Scientist: The target is a kinesin light chain from Mycena, possibly just one domain. Where is the site?

Colleague: Mainly on helices, with a short loop contributing.

Scientist: The target sequence is: MHRLGLTYSHLGEYKKAKDLEVMVLERRTTLLGQDHPDTLRAMGNLAATHSELGDFDKAKELEVTVLEKRTKLLGEDHPDTLSAMGNLAATHSEFRDFDKAKELKVQ

The starting antibody Fv, numbered sequentially along each chain, is: VH: DVQLQQSGAELVRPGASVKLSCKASGYTSPIRIIHWVKQTPVHGLEWIGAIDINDGETAYSQKFKGKATKTADKSSSTAYMELRSLTSEDSAVYYCTILRFVEPPRSYWGQGTLVTVSS VL: DIVMTQSPKSMSMSVGERVTLSCKASENVYKYLSWYQQKPEQSPKLLIYGVSSRYTGVPDRFTGSGSATDFTLTLSSVQAEDLADYYCGQYSGSPLTFGAGTKLELK

Structure prediction before any mutation:
Amino acid sequence: MHRLGLTYSHLGEYKKAKDLEVMVLERRTTLLGQDHPDTLRAMGNLAATHSELGDFDKAKELEVTVLEKRTKLLGEDHPDTLSAMGNLAATHSEFRDFDKAKELKVQ
Amino acid sequence: DVQLQQSGAELVRPGASVKLSCKASGYTSPIRIIHWVKQTPVHGLEWIGAIDINDGETAYSQKFKGKATKTADKSSSTAYMELRSLTSEDSAVYYCTILRFVEPPRSYWGQGTLVTVSS
Amino acid sequence: DIVMTQSPKSMSMSVGERVTLSCKASENVYKYLSWYQQKPEQSPKLLIYGVSSRYTGVPDRFTGSGSATDFTLTLSSVQAEDLADYYCGQYSGSPLTFGAGTKLELK
Repeated sequence: MHRLGLTYSHLGEYKKAKDLEVMVLERRTTLLGQDHPDTLRAMGNLAATHSELGDFDKAKELEVTVLEKRTKLLGEDHPDTLSAMGNLAATHSEFRDFDKAKELKVQ
Repeated sequence: DVQLQQSGAELVRPGASVKLSCKASGYTSPIRIIHWVKQTPVHGLEWIGAIDINDGETAYSQKFKGKATKTADKSSSTAYMELRSLTSEDSAVYYCTILRFVEPPRSYWGQGTLVTVSS
Repeated sequence: DIVMTQSPKSMSMSVGERVTLSCKASENVYKYLSWYQQKPEQSPKLLIYGVSSRYTGVPDRFTGSGSATDFTLTLSSVQAEDLADYYCGQYSGSPLTFGAGTKLELK
């Protein structure tokens, strides 16, 4: 809600959202550390924007980091850890759907 | 064309304080983070902390929280680090650096400031 | 703190030889691993970030690889200008931490 980059994602301006989210992630990583909840949230937001842009490898990389750090810090049953599992699963599903659609277009 | 210019070498007595400076020429960004790194032969490179020149917000390695204080002057684009209660273990080269690893990456290092604490 | 362990401590090489430097992290650092070069009387320079991405201007003979806790910097053909100390660093956890370095010397 306080993130300008998320607002631009809803408006379909994903590249602009990415630029803002990169800056937010850089600052939070430096000042709060990667283990801080706000930094992990910034990673998740950037991952979502990468998925919207079709950059599934970058999205997955961030989502794996978020899932593993939340598992270590909060435990595997914590709601935020379960949310990270869901996000990673969704990115895997989107990658497979993207590949299937691309193969059908080549036909 | 970012350049980090650090203040000159310091020869100081135990118990004194020293204030090091790092001017960041050509560094234009809504976020202007400067890291400080200590280098000694024994311990190698050690991260001290960082500061955003634009608003003065800081982070410190736990090891350096009683030793180092970082400030900044936004108008002169200068970061400062004060080292207090100096001992021989504070003798080192101190670097300021820009380290951004999120794409696009940025890496710029000052020339280093030698601090020698002599009894 | 995440401990970074480099090996070997030093090595002597002839121009044209292949060099492999090792860096091990005390815990998973994901892809948040960097390599630096420091020549005598100079500041460190970034060579590699994100395990394997070359920073601007870094020659192709420098290759980073590895994952999780085990990382490698390879020089495919050492040149005279490559005489330096080489450090790995991690930016997954806070504080940032570095290895003790590997000194590369010519025979």

Colleague: Below, heavy-chain and light-chain always mean the antibody. All structures and binding changes here are computed, not measured.

Scientist: Would heavy-chain E57D help or hurt the interaction?

Colleague: Hurt, badly, in the prediction. This CDR-H2 glutamate only grazes target R27 and L31, yet with the shorter aspartate no reliable complex emerges. Such light contact doesn't explain the loss.

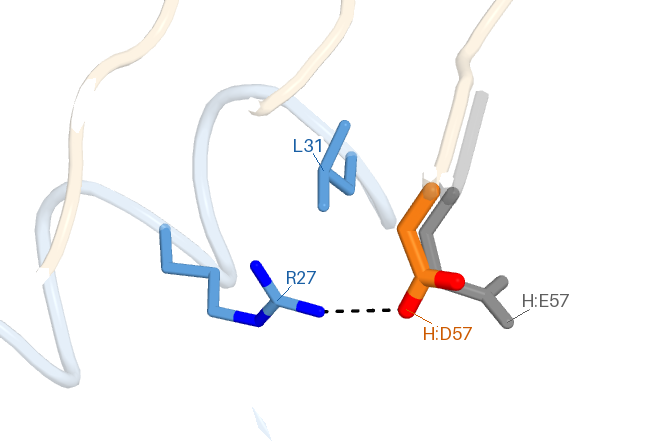
Heavy-chain E57D near target R27 and L31, with the old side chain gray, the new orange and target residues blue. In every panel, a dashed line is a polar contact in that particular model; the discussion ignores those that don't recur across predictions.

Scientist: Is binding better after heavy-chain I33R, or not?

Colleague: Not. It's predicted to be far worse, with no dependable placement. The CDR-H1 isoleucine rests against target T30, where a long, charged arginine probably fits poorly.

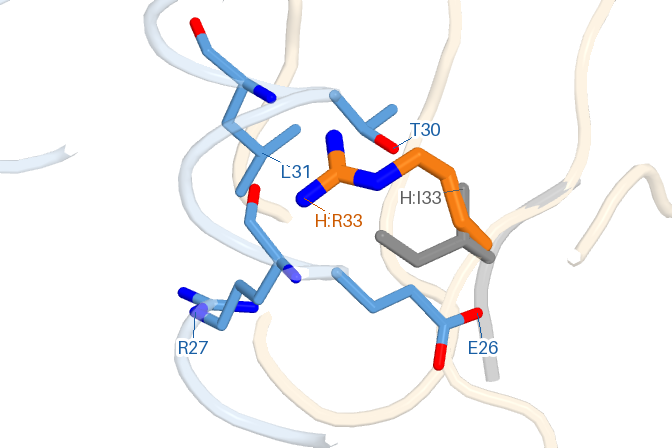
Heavy-chain I33R overlaid on the earlier pose, with target E26, R27, T30 and L31.

Scientist: How does light-chain Y30L compare with the baseline in affinity?

Colleague: It's predicted to outperform it, and becomes the baseline. The CDR-L1 tyrosine lies against target T65, E68 and K69; leucine keeps T65 and E68. Perhaps the ring is awkward against this helix.

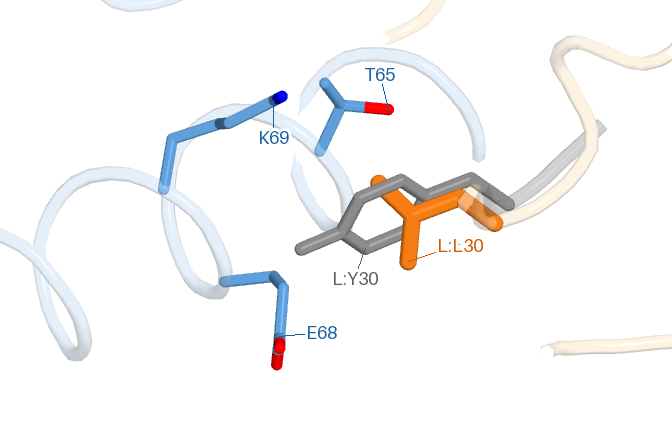
Light-chain Y30L with target T65, E68 and K69.

Scientist: Do heavy-chain P30V and light-chain Y32Q together hurt binding?

Colleague: No, predicted binding is essentially unchanged. In CDR-H1, valine loses proline's contact with target M23. In CDR-L1, glutamine loses tyrosine's contacts with target Q34 and T65, hydrogen bond included. New contacts may compensate: heavy-chain I33 with target L31, and light-chain L30 with target E61.

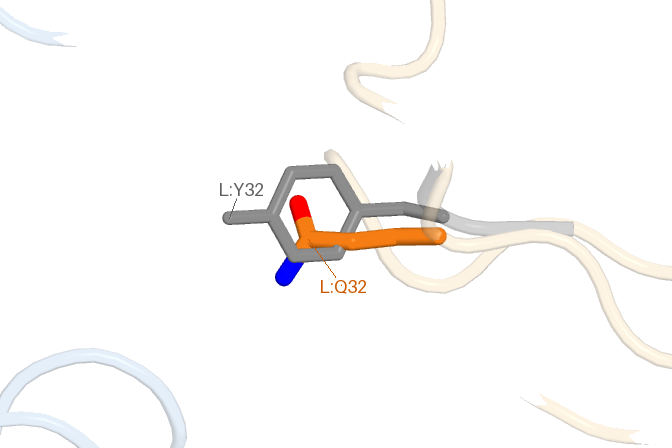
Light-chain Y32Q, with the old binder overlaid on the new pose and no target residue close enough to draw.

Scientist: Predict the effect of heavy-chain H35Y on complex formation.

Colleague: It's predicted to be strongly disfavored. The CDR-H1 histidine touches target T30, and tyrosine yields no trustworthy arrangement, possibly because its larger ring lacks room.

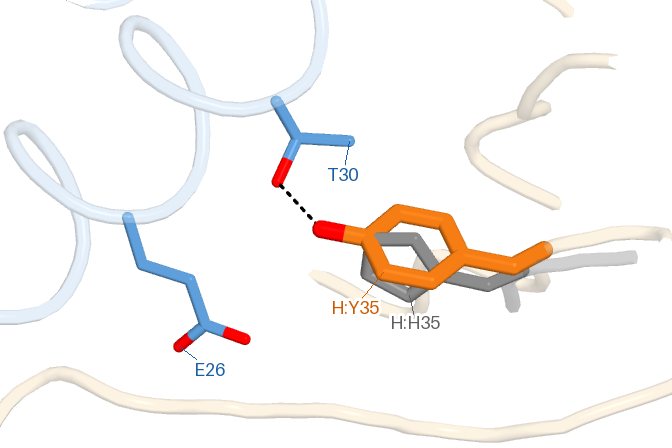
Heavy-chain H35Y with target E26 and T30.

Scientist: Would light-chain L30R bind any differently from the baseline?

Colleague: Essentially no differently, as modelled, so leucine stays. Arginine merely brushes target T65 and leaves E68. Elsewhere, heavy-chain V102 gains a backbone hydrogen bond to target E26, while heavy-chain P30 leaves M23. Apparently this position needn't be hydrophobic.

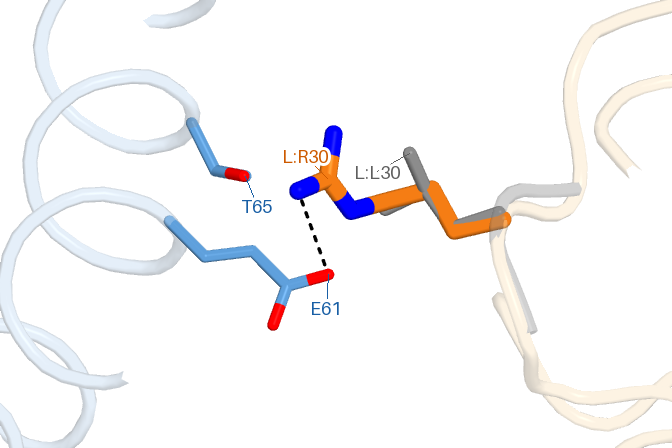
Light-chain L30R, with the old binder overlaid on the new pose, beside target E61 and T65.

Scientist: Would heavy-chain H35R with light-chain E27T help or hurt?

Colleague: Hurt greatly, by the prediction, leaving no credible complex. Arginine replaces the histidine against target T30, and threonine in CDR-L1 cannot make glutamate's salt bridge to target K72. Either could be responsible.

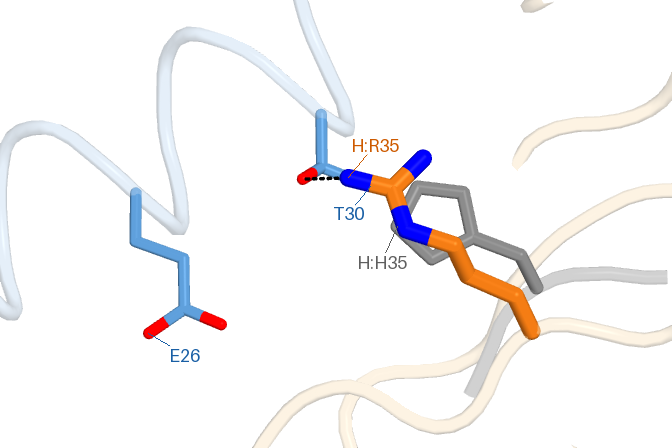
Heavy-chain H35R with target E26 and T30.

Scientist: Is binding better after heavy-chain I33Q?

Colleague: No, it's expected to be much worse. Isoleucine now contacts target R27 and T30, whereas glutamine gives no convincing placement. Since neutral glutamine fares like arginine, the position probably needs a compact, nonpolar side chain.

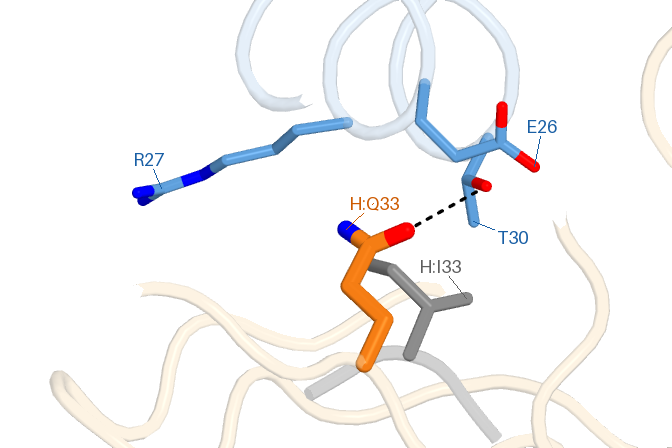
Heavy-chain I33Q with target E26, R27 and T30.

Scientist: How does heavy-chain P105E with light-chain L96Y compare?

Colleague: It beats the baseline in predicted affinity, and both mutations carry forward. Position 105, in CDR-H3, makes no lasting contact either way. In CDR-L3, tyrosine reaches target T29, which leucine doesn't, and hydrogen-bonds to its backbone. Heavy-chain F101 gains target T29 and T30, and heavy-chain V102 a backbone bond to E26, though heavy-chain I31 leaves R27. Tyrosine's reach is a plausible cause, but neither mutation is tested alone.

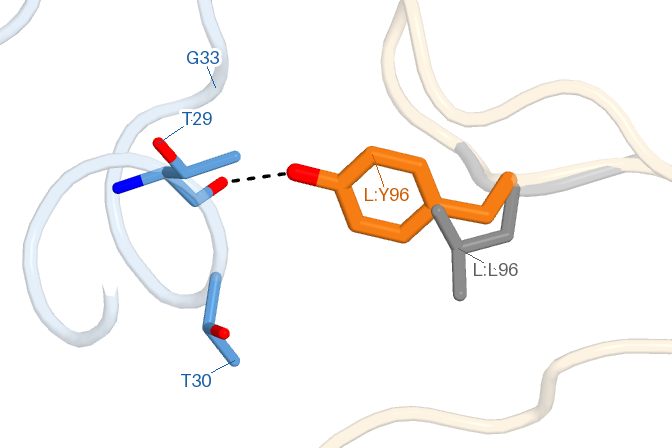
Light-chain L96Y with target T29, T30 and G33.

Scientist: Does light-chain S92L hurt binding?

Colleague: No, the prediction hardly moves, and serine stays. This CDR-L3 position keeps its backbone hydrogen bond to target K69, trading the side-chain bond for nonpolar contact. Heavy-chain F101 also shifts from target T30 toward L25, Q34 and M43.

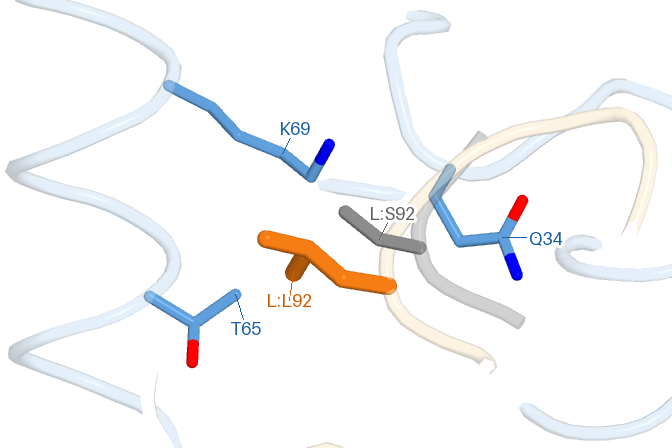
Light-chain S92L with target Q34, T65 and K69.

Scientist: What would heavy-chain D52W do to complex formation?

Colleague: It's predicted to disfavor it heavily. Tryptophan in CDR-H2 covers target R27, T30 and L31 but forfeits aspartate's salt bridge to R27. Heavy-chain I33, H35 and A59 lose contacts with that patch, suggesting crowding. Heavy-chain E57 pairs with R27 instead, apparently without making up the loss.

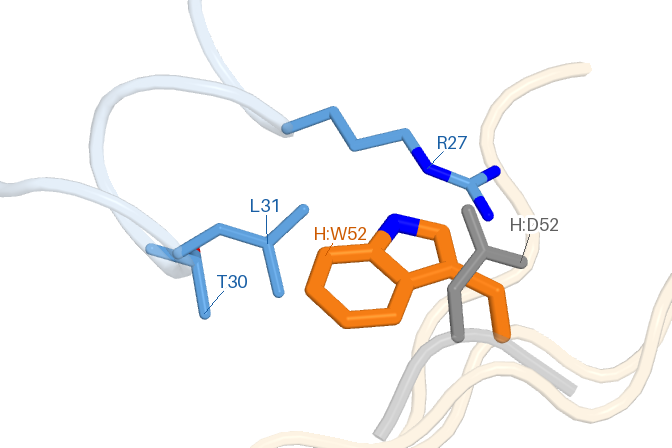
Heavy-chain D52W with target R27, T30 and L31.

Scientist: Would heavy-chain V102K bind any differently?

Colleague: Yes, far more weakly, as computed. Lysine in CDR-H3 retains valine's contacts with target L25 and E26 but loses V22. Neighboring heavy-chain R100 leaves target E26, and F101 leaves T29 and T30. A long, charged side chain on this largely nonpolar patch probably unsettles the loop.

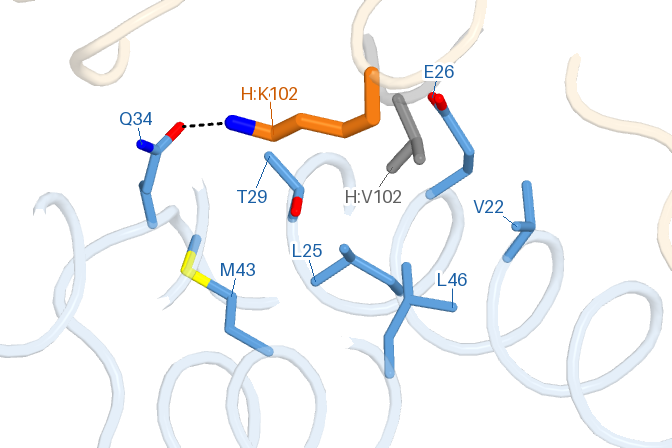
Heavy-chain V102K with target V22, L25, E26, T29, Q34, M43 and L46.

Scientist: Would heavy-chain F101L help or hurt?

Colleague: Neither, really, in the prediction, so phenylalanine stays. Leucine keeps the backbone hydrogen bond to target E26 and the T29 contact, but loses T30, while light-chain Y96 loses its packing against T29. An aromatic ring seems optional.

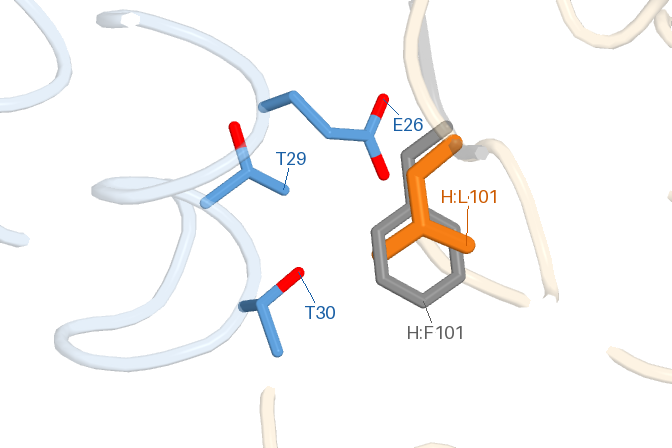
Heavy-chain F101L with target E26, T29 and T30.

Scientist: Is binding better with heavy-chain T58D and F101D?

Colleague: No, it's predicted to be far worse, without a reliable complex. The CDR-H2 threonine only skims target L31. Aspartate at 101 would replace nonpolar contact with a negative charge near target E26, a plausible but unisolated cause.

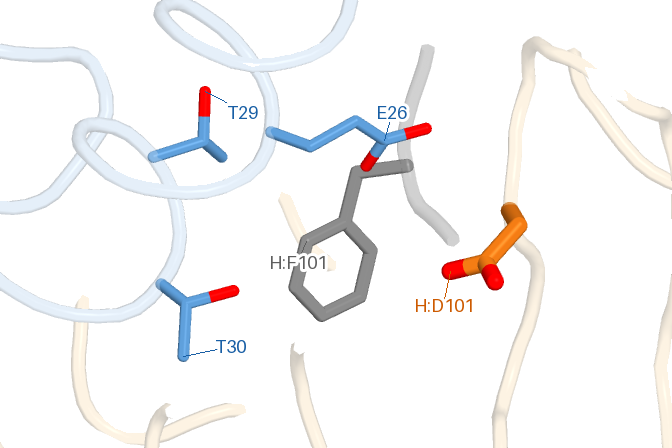
Heavy-chain F101D overlaid on the earlier pose, with target E26, T29 and T30.

Scientist: How does heavy-chain F101Y with light-chain Y32V compare?

Colleague: It falls short of the baseline in predicted affinity. Tyrosine at 101 keeps the backbone bond but leans on target E26 instead of T29 and T30. Valine loses the light-chain tyrosine's hold on target Q34 and T65. The earlier variant containing Y32Q tolerates that loss, which hints at F101Y without proving it.

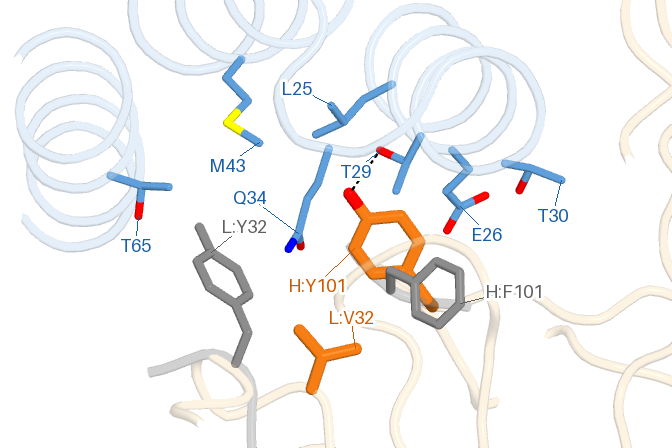
Heavy-chain F101Y and light-chain Y32V with target L25, E26, T29, T30, Q34, M43 and T65.

Scientist: Do heavy-chain I31M and E57L hurt binding?

Colleague: No, modelled binding is about the same, and neither is kept. Methionine in CDR-H1 preserves isoleucine's contacts with target M23 and E26. Leucine, like glutamate, just grazes target R27 and L31. Position 57 seems not to need its charge, leaving the aspartate result puzzling.

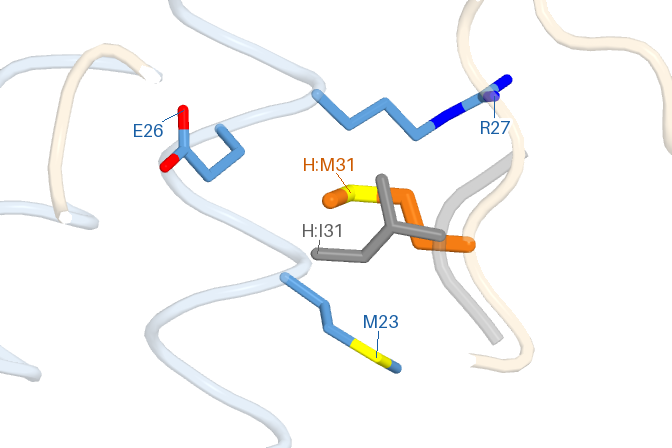
Heavy-chain I31M with target M23, E26 and R27.

Scientist: Predict the effect of heavy-chain R32N on complex formation.

Colleague: It's predicted to be favored, and the mutation is kept. Neither side chain at this CDR-H1 position holds the target. Heavy-chain F101 shifts from target T30 toward L25, Q34 and M43, but does so with light-chain S92L too, without benefit. The contacts don't explain this gain.

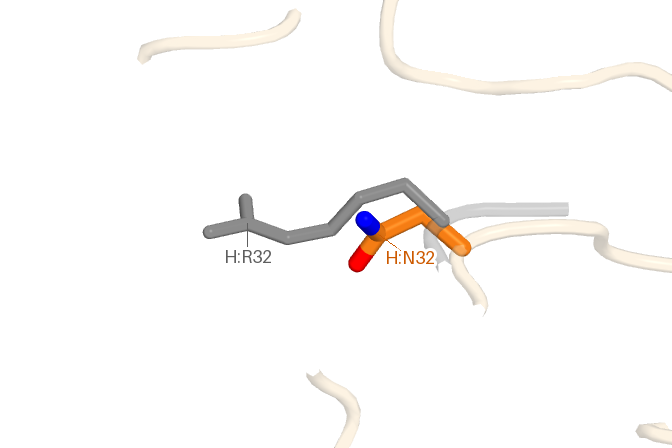
Heavy-chain R32N, with no target residue close enough to draw.

Scientist: Which design is best overall?

Colleague: The one carrying heavy-chain R32N and P105E with light-chain Y30L and L96Y. Its predicted binding is far better than at the start, and its interface is confidently modelled, although light-chain Y96 no longer shows a steady target contact.

Its sequence is: VH: DVQLQQSGAELVRPGASVKLSCKASGYTSPINIIHWVKQTPVHGLEWIGAIDINDGETAYSQKFKGKATKTADKSSSTAYMELRSLTSEDSAVYYCTILRFVEPERSYWGQGTLVTVSS VL: DIVMTQSPKSMSMSVGERVTLSCKASENVLKYLSWYQQKPEQSPKLLIYGVSSRYTGVPDRFTGSGSATDFTLTLSSVQAEDLADYYCGQYSGSPYTFGAGTKLELK

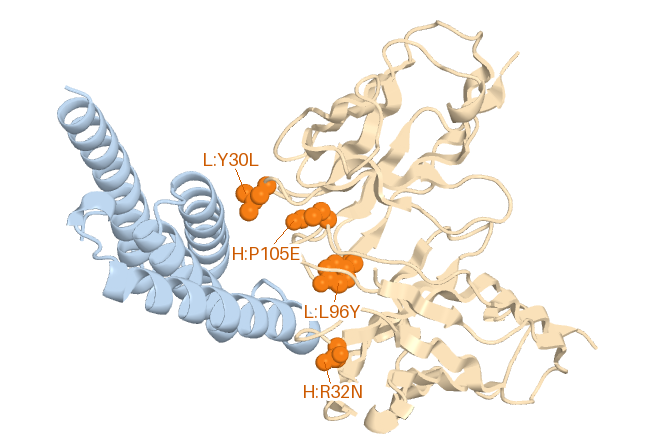
The final complex, with the target pale blue, the binder pale orange and side chains differing from the start as orange spheres.

Scientist: What does this target want from a binder?

Colleague: The predictions favor heavy-chain aspartates at 52 and 55 pairing with target R27, and isoleucine at 33 and histidine at 35 against T30. They favor nonpolar heavy-chain residues at 101 and 102, phenylalanine or leucine followed by valine, near target L25 and T29, with backbone hydrogen bonds to E26.

On the light chain, E27 pairs with target K72, and the backbone of 92 bonds to K69. Position 30 does better with leucine than tyrosine, and tolerates arginine.

The heavy chain looks least forgiving. There, the predictions argue against long polar side chains at 33, added bulk at 35 or 52, aspartate at 57, lysine at 102 and, less certainly, aspartate or tyrosine at 101.